# Reshaping a nanobody against a nuclear transport factor 2 family protein

The target is a nuclear transport factor 2 family protein from Pseudomonadaceae.

Target sequence: MASDTDGDYNNGSTLLPEQHMDTLLQHQQINDLLIRYGCALDERDWTGLGQVFTEQARVDYGSLGIFEGRDAVVAVAREFIESCGATQHLIGNVRIETDADNPDSARTRCYVQATHASRQPDQSGLMTLWGEYRDQLVRQGDGWAITARSLVIQHIHGDIGVALKGAGH

Starting nanobody, numbered sequentially: EVQLVESGGGLVQAGGSLRLSCVASGITQLSRLLAWYRQPPGNERDWVATILKGVTSYADSVKGRFTVSRDNAKNTLYLQMNSLEPEDTATYYCWDVMRLIWGQGTLVTVSS

A model of the two together, with the target as the first chain:
Amino acid sequence: MASDTDGDYNNGSTLLPEQHMDTLLQHQQINDLLIRYGCALDERDWTGLGQVFTEQARVDYGSLGIFEGRDAVVAVAREFIESCGATQHLIGNVRIETDADNPDSARTRCYVQATHASRQPDQSGLMTLWGEYRDQLVRQGDGWAITARSLVIQHIHGDIGVALKGAGH
Amino acid sequence: EVQLVESGGGLVQAGGSLRLSCVASGITQLSRLLAWYRQPPGNERDWVATILKGVTSYADSVKGRFTVSRDNAKNTLYLQMNSLEPEDTATYYCWDVMRLIWGQGTLVTVSS
Repeated sequence: MASDTDGDYNNGSTLLPEQHMDTLLQHQQINDLLIRYGCALDERDWTGLGQVFTEQARVDYGSLGIFEGRDAVVAVAREFIESCGATQHLIGNVRIETDADNPDSARTRCYVQATHASRQPDQSGLMTLWGEYRDQLVRQGDGWAITARSLVIQHIHGDIGVALKGAGH
Repeated sequence: EVQLVESGGGLVQAGGSLRLSCVASGITQLSRLLAWYRQPPGNERDWVATILKGVTSYADSVKGRFTVSRDNAKNTLYLQMNSLEPEDTATYYCWDVMRLIWGQGTLVTVSS
């Protein structure tokens, strides 16, 4: 034989221990959860939004108040988003903290950049929020859910209520 | 010009009740997302309660004692305050969240 097989070779020789594979899966699931939150808002998927949260979730939206329970969290988000035209929630800079002694819980921080367009066709206003979500997560079924969240608003630019815009651009 | 006007404040003994009102001028209706805040003397404004269509939320310090409501026919936001304590002494403000407009405030003083 002229040479050893190179393919399975070094790909196969970089074996991840089972702990590393489980950690990668966990991080992917948590990232997907946080991304699904943003996507559900932008797609107006209220059932999908509810599935991001535990039934008993507590969400602190800062100046908008504290909402307890999945239904209240979904209701306030729905009312706000439905007052807008197109929205885009970008989730990034995700940091995940886990504890080997408590494998069914995790804590995360992430940035959100959320842009909201005017609903009215004769208005061109935009409102962008820059913030940080700080989340407590728990395992739920084969995935994860948010059981506690706080939003730290870092900056808002533009009009928060699109109905307040006069003439657009 | 849009203005929010609070009313119903005053002096009350501990254990008493007051009902605050908030009415807008210069617009046909208040936003669907409204809140009450209060500012104790020499302190920052604190969130009290929020209402969005039938969904209400309260600060822990007022749960069970305060009730936020609105009357869409009168375009008025209310705060019913029961079992008042001296710590509830503050200037109370309504806030139209969607418009980013604050009212002028109404003073509530709760005496021992």

All structures and binding changes here are computer predictions, not laboratory measurements.

## Round 1

Is K53F+S57P+R99Y harmful or helpful to the starting design, our first template?

Result: Harmful, the model predicts, and no reliable pose emerges. In the template, binder Lys53 grazes target Glu79, Arg99 rests on target Leu164, and Ser57 hydrogen-bonds to the target's Ile66 backbone. Proline cannot donate that bond, though any of the replacements could be responsible.

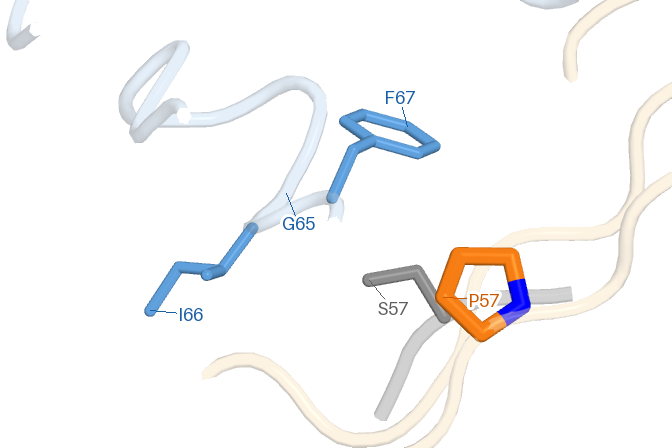
S57P beside target Gly65, Ile66 and Phe67, with the old side chain gray, the new one orange and target residues blue. In every panel, a dashed line is a polar contact in that particular model; the description keeps to bonds found in a majority of the models.

## Round 2

What does R32E+K53R+R99T do to binding?

Result: Predicted binding is reduced, with no dependable pose. Binder Arg32, in CDR1, forms a salt bridge with target Glu79. Glutamate would turn that attraction into repulsion, a plausible cause that this combination cannot isolate.

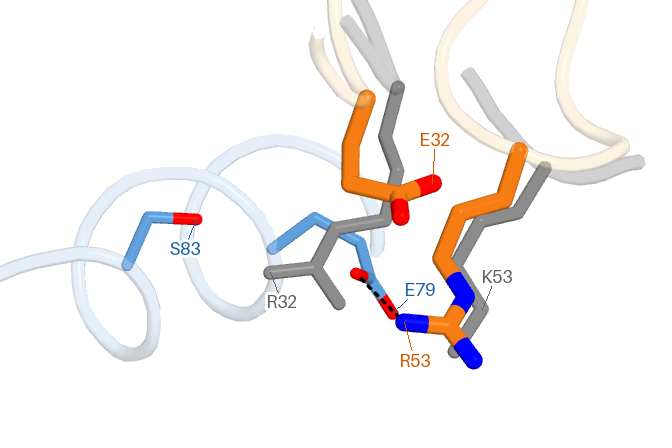
K53R and R32E near target Glu79 and Ser83.

## Round 3

Does the nanobody bind better with S57H?

Result: No, it is predicted to bind worse, and its placement becomes uncertain. Binder Ser57, in CDR2, lies against the target strand carrying Ile66 and Phe67. A histidine ring is probably too bulky there.

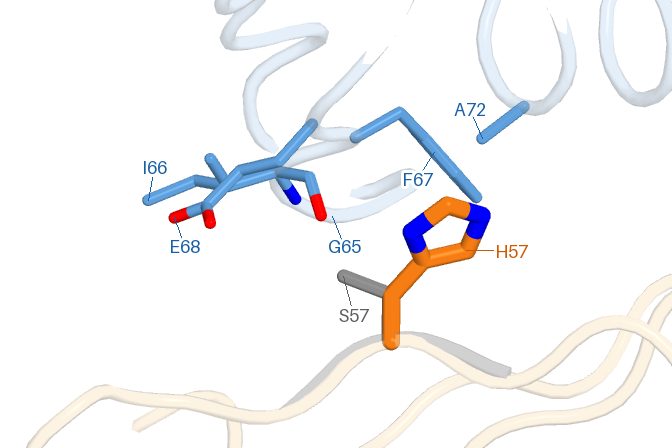
S57H laid onto the template's pose, near target Ile66 and Phe67.

## Round 4

Would dropping R32H+T50W+M98Y mean missing a better binder?

Result: No, predicted binding declines, and the model cannot settle on a pose. Histidine gives up binder Arg32's dependable charge, while large rings replace Thr50, which hydrogen-bonds to the target's Leu64 backbone, and Met98, which meets target Phe80. Lost charge or crowding could each contribute.

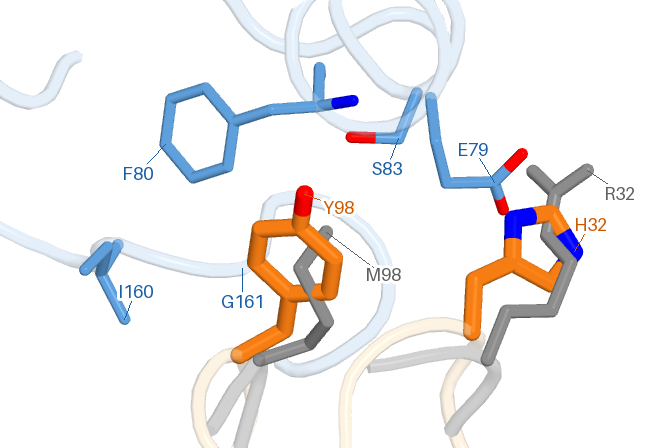
M98Y and R32H laid onto the template's pose, near target Glu79, Phe80 and Ser83.

## Round 5

Does K53R+M98L+R99M harm or help the complex?

Result: Neither; the prediction is roughly neutral, though the pose is unreliable. Binder position 53 stays positive near target Glu79, and positions 98 and 99 offer hydrophobic chains where the template meets target Phe80 and Leu164. Whether those contacts survive is unclear.

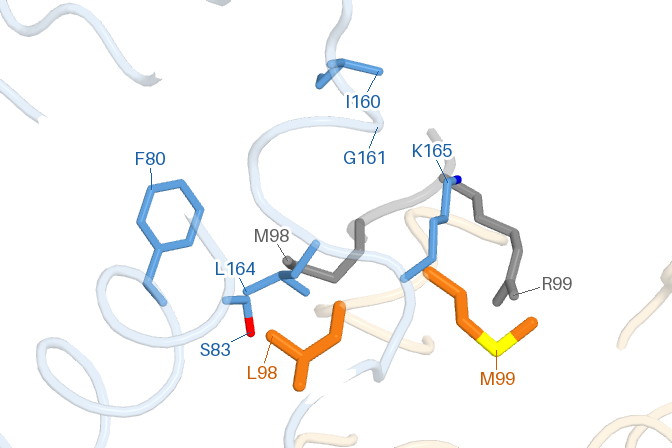
M98L and R99M near target Phe80, Ile160 and Leu164.

## Round 6

What is the binding consequence of L100F?

Result: Predicted binding is essentially unaltered. Binder Leu100, in CDR3, rests on target Ile160, and phenylalanine also reaches Phe80 and Leu164. However, the pose shifts: binder Met98 leaves Phe80, and framework Lys63 loses its salt bridge to target Glu68. Gains and losses apparently cancel.

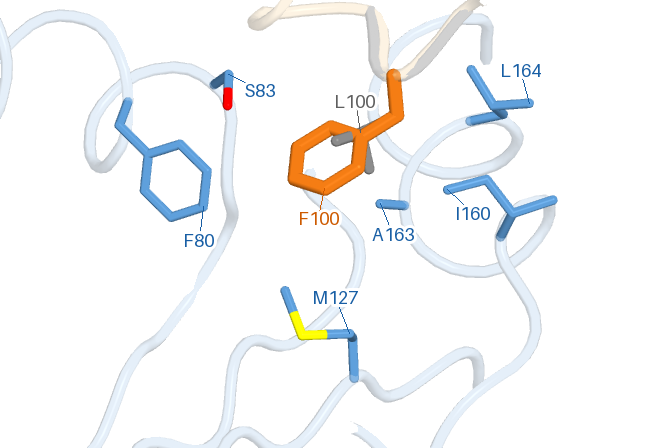
L100F near target Phe80, Ile160 and Leu164, with the old binder laid onto the new pose.

## Round 7

Is binding better with T50E?

Result: No, the prediction is worse, with no trustworthy pose. Binder Thr50, in CDR2, hydrogen-bonds to the target's Leu64 backbone and sits against Phe67. Glutamate is longer, lacks the hydroxyl and would probably bury a charge there.

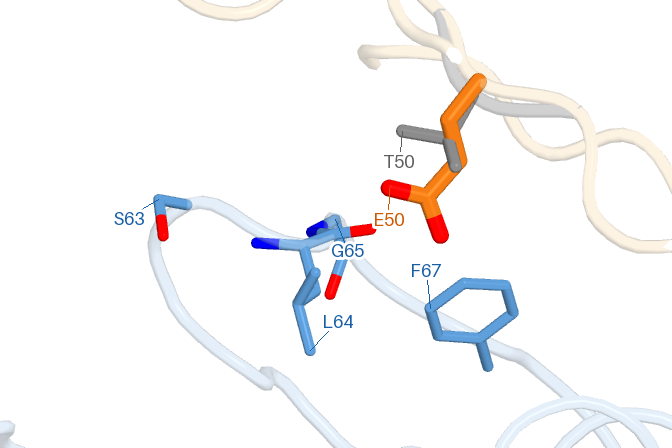
T50E laid onto the template's pose, near target Leu64 and Phe67.

## Round 8

Would skipping L52A+V55P+S57G mean missing a better binder?

Result: Yes, it is predicted to bind far better and becomes the template. Binder Ala52 keeps only Glu79 from leucine's contacts with target Ala75, Val76 and Glu79. Pro55 adds target Ala75 to valine's contact with Ala72, and Gly57 gives up serine's hydrogen bond.

The pose shifts, letting binder Arg32 pair with target Glu82 and binder Leu33 meet Glu79 and Phe80. A slimmer CDR2 may seat the nanobody more snugly against the target helix, but no single replacement can take the credit.

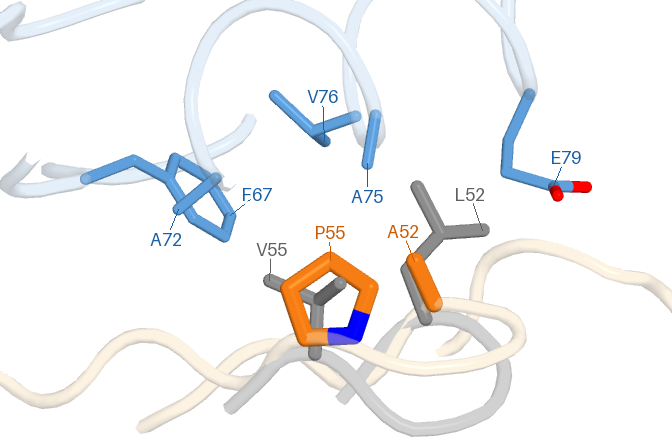
V55P and L52A near target Ala72, Ala75, Val76 and Glu79.

## Round 9

Is R32T+G57L+R99G harmful or helpful?

Result: Very harmful in the prediction, leaving no reliable pose. Threonine cannot reproduce binder Arg32's salt bridges to target Glu79 and Glu82, and Leu57 adds bulk where histidine fared poorly. Binder Arg99 has no stable contact to lose, so the other replacements are likelier causes.

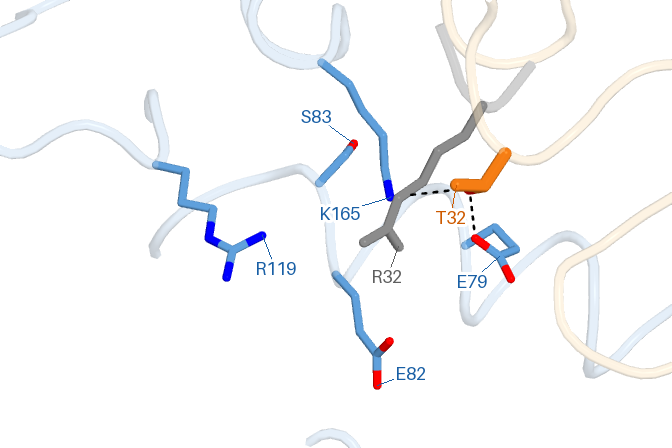
R32T near target Glu79, Glu82 and Ser83.

## Round 10

How does T50V+W95Y+R99Y affect binding?

Result: Predicted binding is greatly reduced, and the pose is unresolved. Valine matches binder Thr50's shape but lacks the hydroxyl that presumably bonds to the target's Leu64 backbone. Tyr95 also shrinks the tryptophan ring resting on target Ser63, so the blame may be shared.

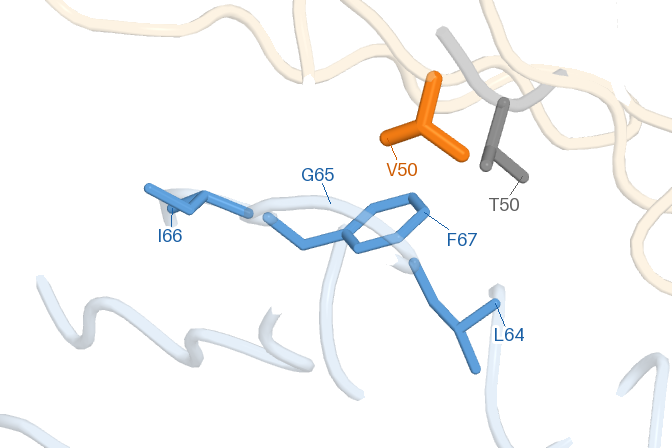
T50V near target Leu64 and Phe67.

## Round 11

Does the nanobody bind better with L30E+L33I+G54A?

Result: Yes, it is predicted to bind better, and this becomes the template. Binder Ile33 keeps leucine's contacts with target Glu79 and Phe80 and adds Leu64, suggesting that its branching suits this largely hydrophobic patch. Glu30 only brushes target Leu164, and Ala54 makes no stable contact.

Elsewhere, binder Pro55 gains target Val76, while Arg32 loses its packing against Glu79 and its Glu82 salt bridge. The gain belongs to the combination.

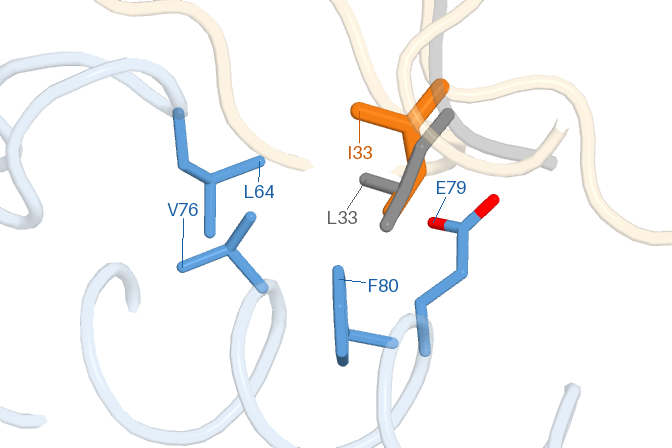
L33I near target Leu64, Glu79 and Phe80.

## Round 12

Would leaving out S31K+I33V+T56S cost us a better binder?

Result: No, predicted binding declines sharply, with no credible pose. Binder Ser31 and Thr56 only skim target Glu79 and Phe67, respectively. The shorter Val33 may fail to span target Leu64, Glu79 and Phe80, though it is not tested alone.

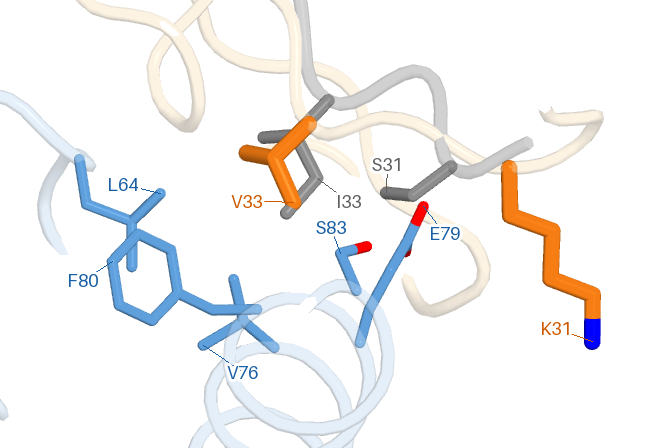
I33V and S31K near target Leu64, Glu79 and Phe80.

## Round 13

Does E30Q+A52G+Y58N harm or help the complex?

Result: It does substantial predicted harm. Binder positions 30, 52 and 58 all lose their light contacts, with target Leu164, Val76 and Glu79, and Ile66, respectively. The pose shifts, and binder Pro55 leaves target Phe67, Ala72 and Ala75. Glycine at 52 may loosen CDR2 too much.

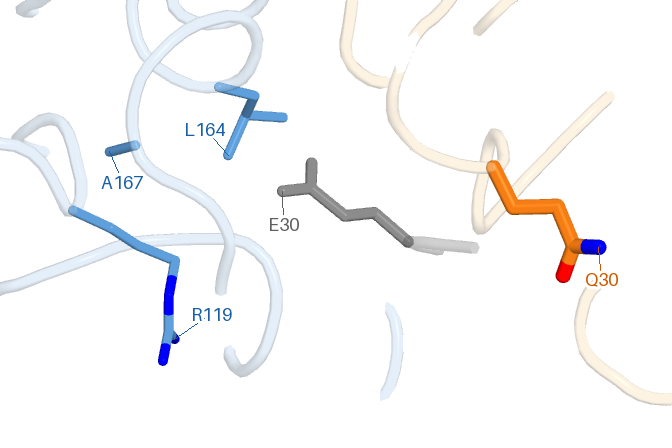
E30Q near target Arg119, Leu164 and Ala167.

## Round 14

What does L100N mean for binding?

Result: Predicted binding is enhanced, giving a new template. Binder Leu100 lies against target Asp159 and Ile160, whereas asparagine merely grazes Asp159. Meanwhile, binder Arg32 regains its Glu82 salt bridge and settles against target Glu82 and Ser83.

A small polar residue may suit the acidic neighbor and leave the nanobody freer to seat itself. Since phenylalanine was neutral earlier, extra hydrophobic contact here seems to bring no net benefit.

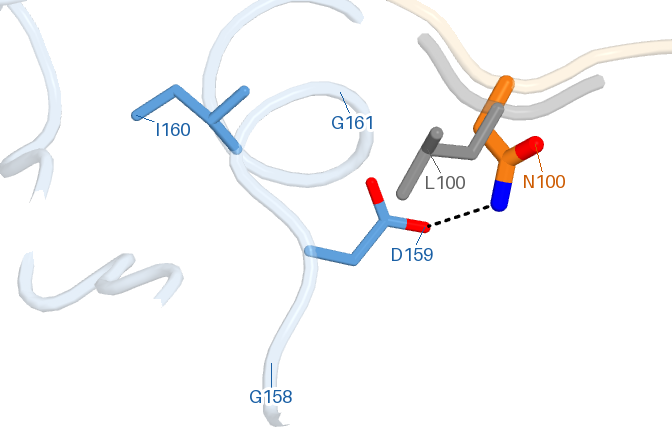
L100N near target Asp159 and Ile160.

## Round 15

Is binding better with Q29V+R32A+K53R?

Result: No, it is predicted to be about the same, so the template stays. Ala32 loses binder Arg32's salt bridges and hydrogen bonds around target Glu79, Glu82 and Ser83, and binder Ile33 and Ala52 lose target Leu64 and Glu79, respectively. Binder position 29 stays out of contact.

The backbones of binder Arg53 and Ala54 now hydrogen-bond to Glu79, which may compensate. Arg32 is therefore replaceable in this setting.

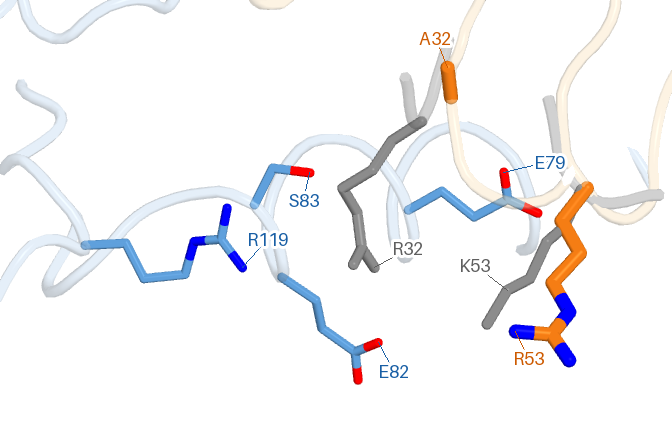
R32A and K53R near target Glu79, Glu82 and Ser83.

## Round 16

Would dropping M98Y mean missing a better binder?

Result: No, predicted binding declines. Binder Met98, in CDR3, rests on target Phe80 and Ser83. Tyrosine keeps Ser83 but trades Phe80 for Val162, with which it forms a backbone hydrogen bond. Binder Lys53 gains a backbone bond to target Glu79, but Arg32 loses its salt bridges to Glu79 and Glu82. The rigid ring probably fits less well than flexible methionine.

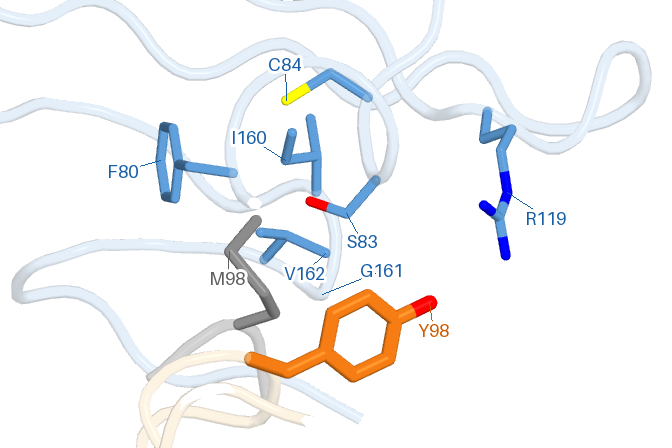
M98Y near target Phe80, Ser83 and Val162.

## What this target wants

The best design comes from round 14 and carries L30E+L33I+L52A+G54A+V55P+S57G+L100N. Its modelled interface is confident, and its predicted binding is far better than the starting design's.

Final sequence: EVQLVESGGGLVQAGGSLRLSCVASGITQESRILAWYRQPPGNERDWVATIAKAPTGYADSVKGRFTVSRDNAKNTLYLQMNSLEPEDTATYYCWDVMRNIWGQGTLVTVSS

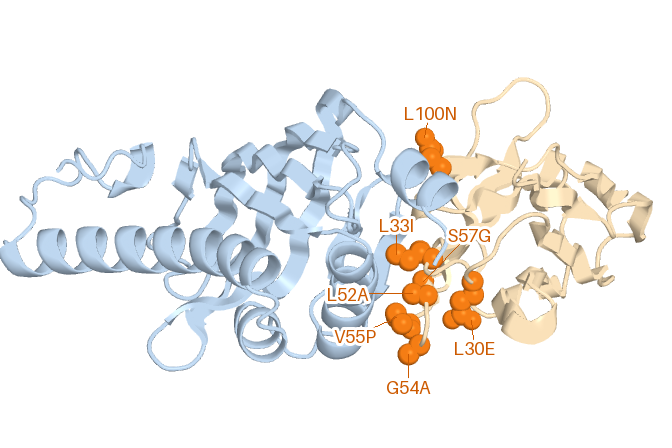
The final complex, with the target pale blue, the binder pale orange and side chains that differ from the start as orange spheres.

Along the target's Ser63 to Phe67 stretch, the predictions favor binder Tyr37 and Thr50 as hydrogen-bond partners for the backbone, supported by packing from Trp47, Trp95 and Val97. Framework Asp60 and Lys63 add salt bridges to target Arg58 and Glu68.

Against the target helix, they favor a compact CDR2, with Ala52, Pro55 and Gly57, and hydrophobic Ile33 and Met98 around target Phe80. Target Glu79 and Glu82 suit binder Arg32, although CDR2 backbone bonds to Glu79 may substitute. At binder position 100, small, polar asparagine is preferred.

The predictions discourage bulk at binder position 57, glutamate at 50 and tyrosine at 98. With less certainty, because the replacements came in combinations, they also argue against an acid at 32, losing the hydroxyl at 50, and trimming Ile33 or Ala52 further.